The target was a diguanylate cyclase from a PVC group bacterium, possibly a single domain of the protein. Enzymes of this family make the signalling molecule cyclic di-GMP.

Target sequence: MSDIPTSLPLWLALLSLSEQATRDWLTGLHNRRYFEETLADHIAAANRYDRKLSLVLFDIDHFKQINDRNGHEAGDSALKHFGKILQATTRAADIVCRYGGDEFAVILPETGRENAERFAQRVIAKQKYPTVTTGIAALPSANLVAAADADLMLRKRESRRSPSQ

The site was largely helical, with exposed hydrophobic side chains among polar ones. The binder was an 88-residue minibinder with three helices.

Starting binder sequence: SDDDEEETEEERRANELMDPIKGIIVVIEELAKDPNISTELITELIEVLKEMKELVKKYLPNHRDYDRAIRAINKLLKEFEEIRARQQ

Modelled complex:
Amino acid sequence: MSDIPTSLPLWLALLSLSEQATRDWLTGLHNRRYFEETLADHIAAANRYDRKLSLVLFDIDHFKQINDRNGHEAGDSALKHFGKILQATTRAADIVCRYGGDEFAVILPETGRENAERFAQRVIAKQKYPTVTTGIAALPSANLVAAADADLMLRKRESRRSPSQ
Amino acid sequence: SDDDEEETEEERRANELMDPIKGIIVVIEELAKDPNISTELITELIEVLKEMKELVKKYLPNHRDYDRAIRAINKLLKEFEEIRARQQ
């Protein structure tokens, strides 16, 4: 009897609401679920009103090595730091999300590919260590996430090539 | 991207307890931003936060996020006590 808190109804309501939560606990950014729902809405609006839309994916380089060498607290600090860089570089209309373990996504409304490239370069210039790799896609695209991910993979391959090659 | 190292069984069990707590903390943080939050709800949230702190201390003392969770709970407790004082 004493092990059942008098606040149990509120606990259950809070738990139910937490399953609908939109924020990442570590970084305070929006989470993946919010990203997927919000991206779909932005694509629909951009197509309806014939407006530009871009997506930029970011991936922290060598993130596993940071965890392996310096522990999970160092990895968590790198994630929080990059989250702050993204928030400081984006406008109020932009949507900043933690998409995966070390992956981040930014939705750029009314932004074409060229301006998305400039945004990505500003983030890279601010994020000195650890470095990040970017993947960019803009409408029109059949699958904006897949296009941005393909661009990310291409840039990862290019960054591994020696400049003398 | 590179994947995180796989969880041990002990880490998985601890996360099964900690992950709902983290989610609830996020919800309560959003509620603290509501300028119209009632004194009755504040009082109930303070009790939930106290109960949550005791659960974390009892069942998760060695969890990697223990200190962060306790700090988050204490911060919310302080914020809600201040809000309640202003409503009186």

Initially, binder helices 1 and 2 covered target L10, W11, L14 and L15, while binder K22, V26, D65 and R68 gathered around target W25. All structures and binding effects were predicted by computation, and none was measured.

## Mutant 1: D2N

D2N, in the binder's N-terminal loop, left the ranking essentially unchanged. D2 had rested against target K64, whereas the neutral asparagine found no steady partner, suggesting that the contact mattered little. The starting design was retained.

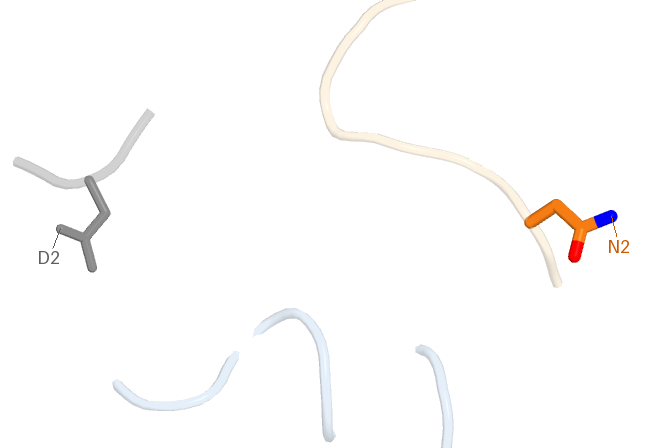
Binder D2N, with the old side chain overlaid in gray and the new one in orange; target residues, blue in close-ups, were too distant to draw. Each close-up shows one of several predicted models, with close polar atoms joined by dashes; the text follows the consensus of the predictions, so the two can differ.

## Mutant 2: D67K

The helix 3 substitution D67K was predicted to stabilize the complex. D67 had made no steady contact, and lysine only grazed target E73. Reversing the charge near an acidic residue may have improved the electrostatics, although binder V48 lost its contact with target L14. This mutant became the best design so far.

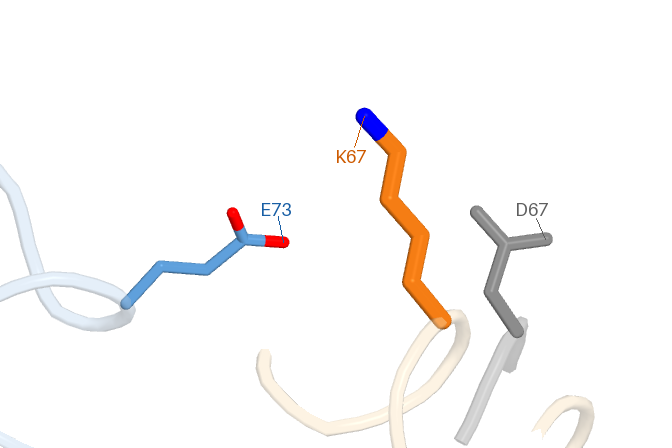
Binder D67K beside target E73.

## Mutant 3: V26Q, L45Y and K58H

Combining V26Q in helix 1 with L45Y and K58H in helix 2 gave a far poorer predicted binder, which was discarded. V26 had touched target W25, L45 had lain against target L10 and L14, and K58 had lacked a steady partner. The mutant could not be placed reliably. Added polarity at 26 or bulk at 45 may have disrupted hydrophobic packing.

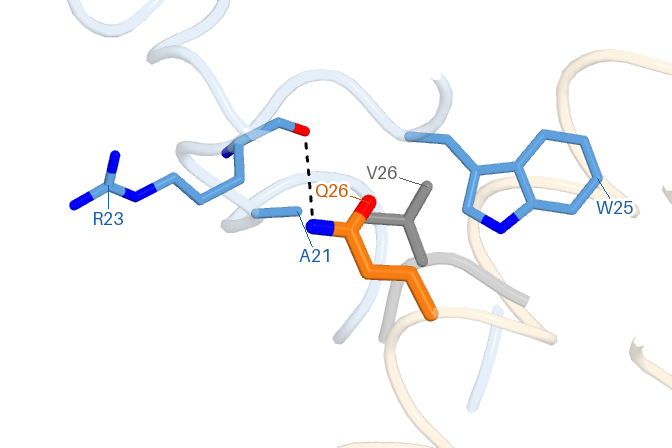
Binder V26Q with target A21, R23 and W25.

## Mutant 4: E51V and K58G

With E51V and K58G in helix 2, the binder ranked far lower, and neither was kept. Valine could not reproduce the hydrogen bond from E51 to target W11, and glycine might have loosened the helix even though K58 had no steady target contact. No dependable pose emerged to distinguish these explanations.

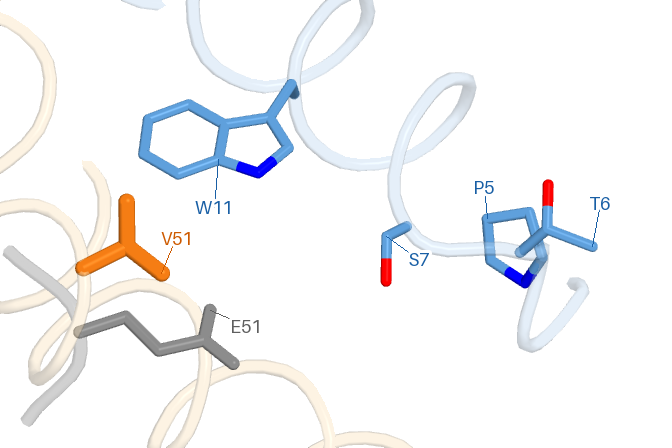
Binder E51V with target P5, T6, S7 and W11.

## Mutant 5: I24V, E51A and K58E

The mutant carrying I24V, E51A and K58E was inferior by the score and was set aside. In helix 1, V24 still reached target W11, L14 and L15, while position 58 remained unengaged. A51, however, lost the hydrogen bond to target W11, and binder V48 and L55 lost contact with the same ring. A looser fit around this tryptophan was a plausible cause, though no substitution was isolated.

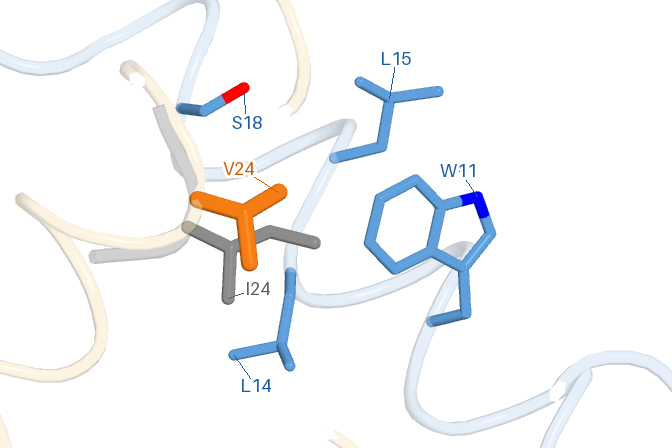
Binder I24V with target W11, L14, L15 and S18.

## Mutant 6: K22W, I25W and R68Y

Together, K22W and I25W in helix 1 and R68Y in helix 3 were predicted to destabilize the complex severely. All three original residues had contacted target W25, and R68 had also reached target L26. The large aromatic rings may have overcrowded this region, but the mutant's pose was too uncertain to tell. None was carried forward.

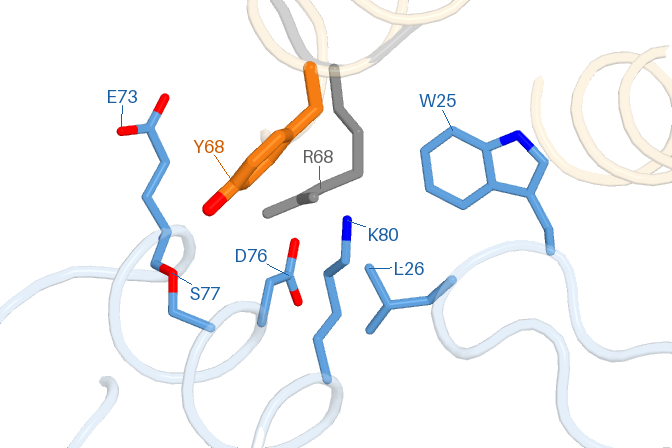
Binder R68Y, laid onto the earlier pose, with target W25, L26, E73, D76, S77 and K80.

## Mutant 7: E29R and R68I

Pairing E29R in helix 1 with R68I produced a better predicted binder. E29 had lacked a steady partner, but the longer arginine donated a hydrogen bond to the backbone of target W25. I68 stayed against W25, gave up target L26 and removed a positive charge near target K80. Either the new bond or the reduced repulsion could have helped, and both substitutions entered the best design so far.

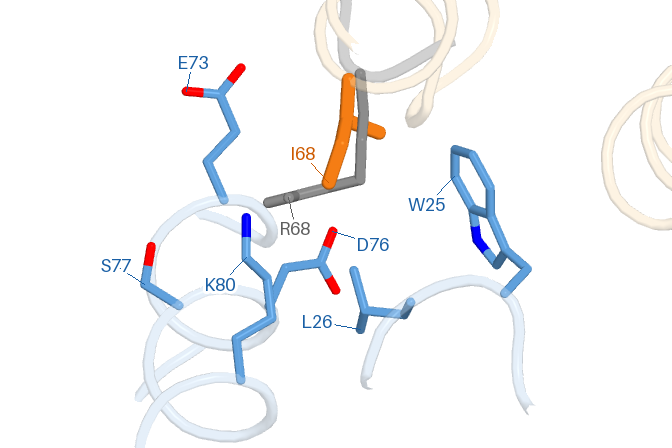
Binder R68I with target W25, L26, E73, D76, S77 and K80.

## Mutant 8: E30L, E44F and D65A

The combination of E30L in helix 1, E44F in helix 2 and the loop substitution D65A ranked lower. E30 and E44 had only brushed target R23 and L10, respectively. L30 now lay against target R33 and F44 against L10, while A65 removed a negative charge near target D76.

The binder also shifted, gaining salt bridges to target R23 and R91, but its K22 and I25 left target W25. The lost packing may have outweighed the gains. The mutant was dropped.

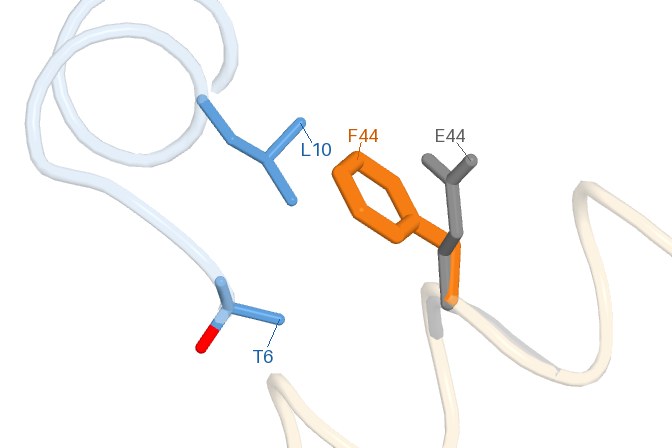
Binder E44F with target T6 and L10, the old binder laid onto the new pose.

## Mutant 9: D3N

D3N made no appreciable difference by the score and was not adopted. This loop position went from skimming target K64 to resting against it, while binder I25 lost contact with target W25. As at position 2, the negative charge appeared dispensable.

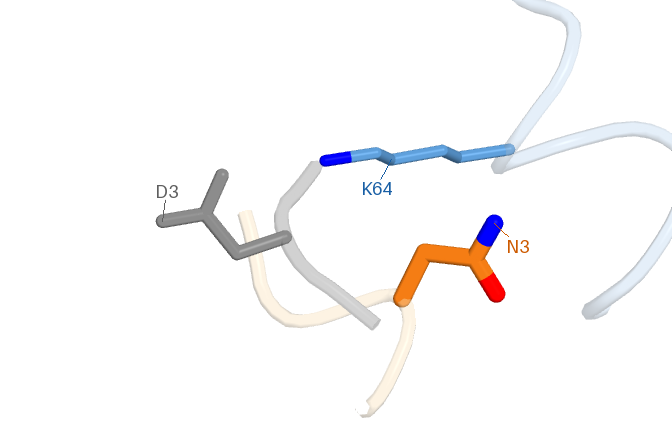
Binder D3N with target K64, the old binder laid onto the new pose.

## Mutant 10: R64Y

R64Y, in the loop before helix 3, was superior by the score. Arginine had hydrogen-bonded to target H72, but in a shifted pose tyrosine lay against target A92 and A93, whose small nonpolar side chains could accommodate a ring. Binder K22 and I25 were now away from target W25; K22 met target Y34, and binder V26 exchanged target R23 for T22 and Y34. The benefit may therefore have come from the wider rearrangement. This mutant became the best design so far.

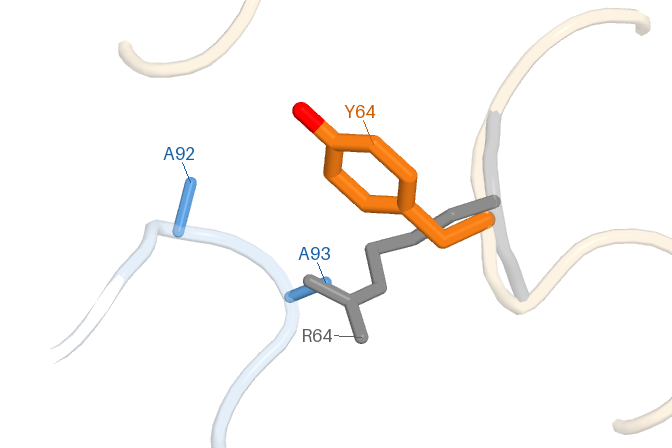
Binder R64Y with target A92 and A93, the old binder laid onto the new pose.

## Mutant 11: D2N

On this new background, D2N again ranked about level. Neither aspartate nor asparagine held a steady target contact, and D2 was retained.

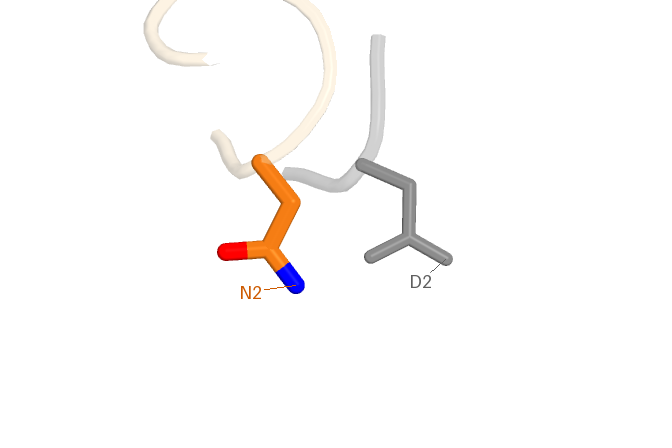
Binder D2N, with no target residue near enough to draw.

## Mutant 12: I68Y

I68Y alone was predicted to destabilize the complex greatly. By now, I68 sat against target D41, H42 and A45. Tyrosine kept none of these contacts, and binder Y64 lost target A92. The larger, hydroxyl-bearing ring probably did not fit where the compact isoleucine had, and I68 stayed.

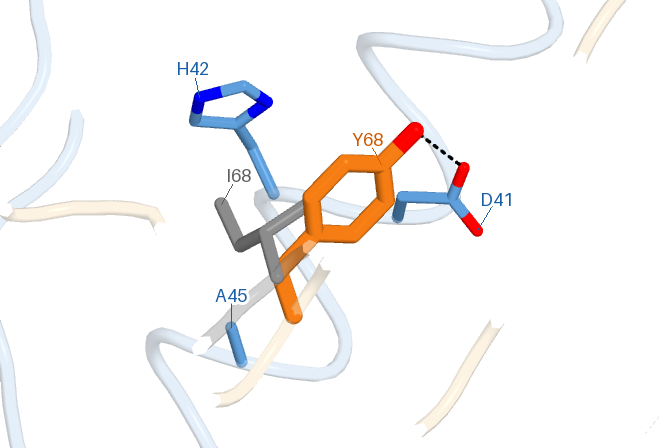
Binder I68Y with target D41, H42 and A45.

## Mutant 13: I24S

A far poorer predicted binder resulted from I24S, which was rejected. Isoleucine had nestled among target W11, L14 and L15, whereas the small, polar serine scarcely reached L14, L15 and S18. The binder slipped away from target Y34 and back toward target W25 and H72. This single substitution suggested that I24 was a hydrophobic anchor for the whole pose.

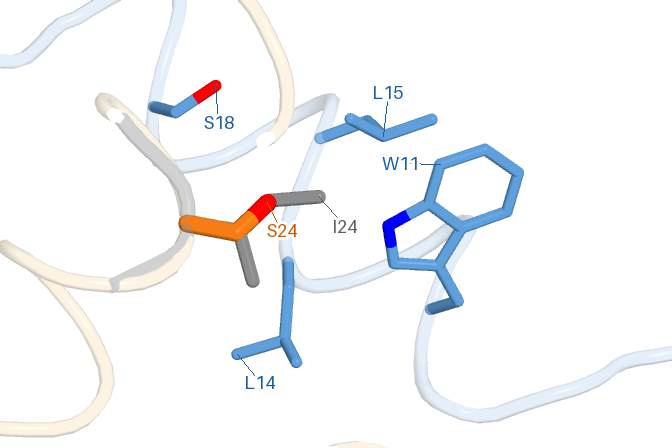
Binder I24S with target W11, L14, L15 and S18, the old binder laid onto the new pose.

## Mutant 14: E30M, E44G and Y64H

With E30M, E44G and Y64H, the binder ranked higher and became the best design so far. E30 had formed a salt bridge with target R33 but also lay near the like-charged target E37. Methionine rested against R33 without that repulsion. G44, like the glutamate, only grazed target L10, and H64 kept target A93 but lost A92.

Relief of repulsion was one possible explanation. However, the substitutions were not separated, and leucine at 30 had also contacted R33 in the lower-ranking mutant 8.

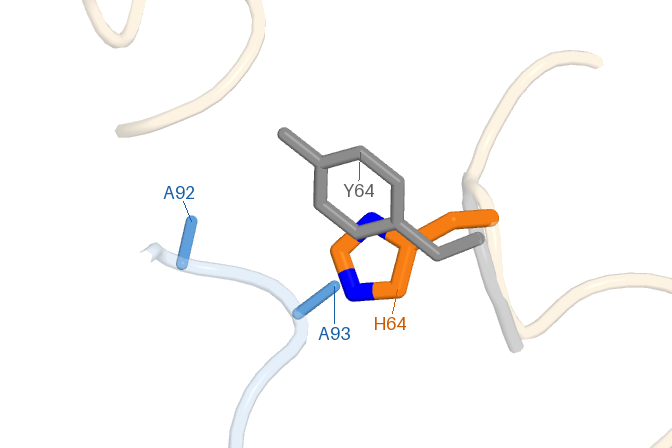
Binder Y64H with target A92 and A93.

## Mutant 15: I24P

I24P proved inferior by the score and was not kept. Proline retained target L14 and L15 but lost target W11, whose hydrogen bond to binder E51 gave way to a backbone hydrogen bond involving binder P20. Binder K22 and M30 also lost target Y34 and R33, respectively. Proline lacks a backbone amide hydrogen and may have distorted helix 1.

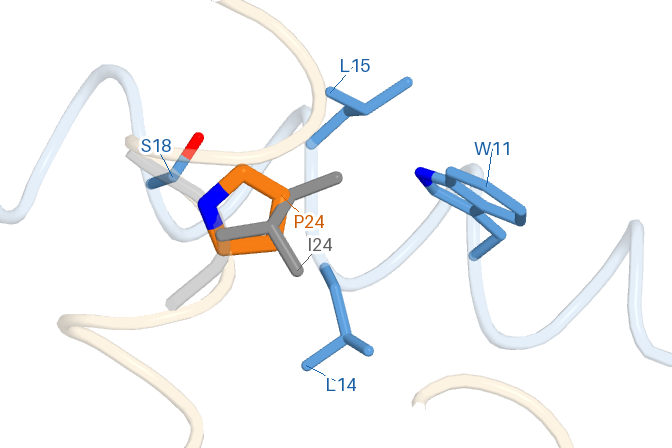
Binder I24P with target W11, L14, L15 and S18.

## Mutant 16: D2Q, L45Y and V48M

The mutant with D2Q, L45Y and V48M ranked far lower and was discarded. Position 2 remained unengaged. In helix 2, M48 kept valine's contacts with target L10, W11 and L14 and added S7, while Y45 held target L10 but lost L14. The larger side chains may have fitted this patch poorly. Both mutants containing L45Y fared very badly, although it was never tested alone.

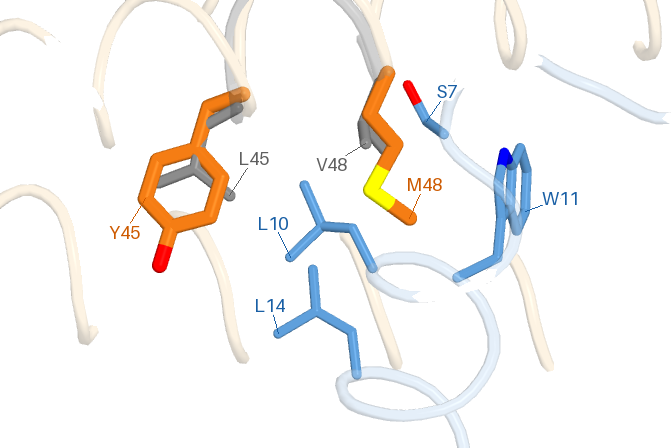
Binder V48M and L45Y with target S7, L10, W11 and L14.

## The resulting design

Mutant 14 was the best overall, carrying E29R, E30M, E44G, R64H, D67K and R68I relative to the start. It ranked far higher than the starting design, and its interface was predicted with confidence.

Final binder sequence: SDDDEEETEEERRANELMDPIKGIIVVIRMLAKDPNISTELITGLIEVLKEMKELVKKYLPNHHDYKIAIRAINKLLKEFEEIRARQQ

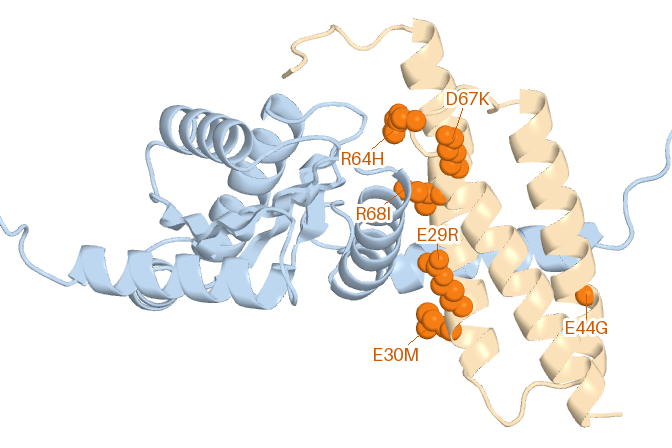
The final complex, with the target pale blue, the binder pale orange and side chains differing from the start as orange spheres.

The predictions favored aliphatic side chains over target L10, W11, L14 and L15. Binder I24 had the clearest support, and I28, L41, L45, V48, M52 and L55 completed the patch. At its edge, binder E51 supplied hydrogen bonds to target S7 and W11.

Elsewhere, the favored design placed binder K22 and V26 against target Y34 and a neutral M30 against target R33. Positive binder residues met acidic ones, with R29 bridging to target E37 and D41, and K33 to E37. The predictions also favored a compact isoleucine at binder position 68, against target D41, H42 and A45, and a tyrosine or histidine ring at 64, beside target A93.

They argued against serine or proline at binder position 24 and tyrosine at 68. Less certainly, because the evidence came from combined substitutions, they disfavored tyrosine at 45 and the loss of E51. Neutralizing binder D2 or D3 offered no predicted advantage.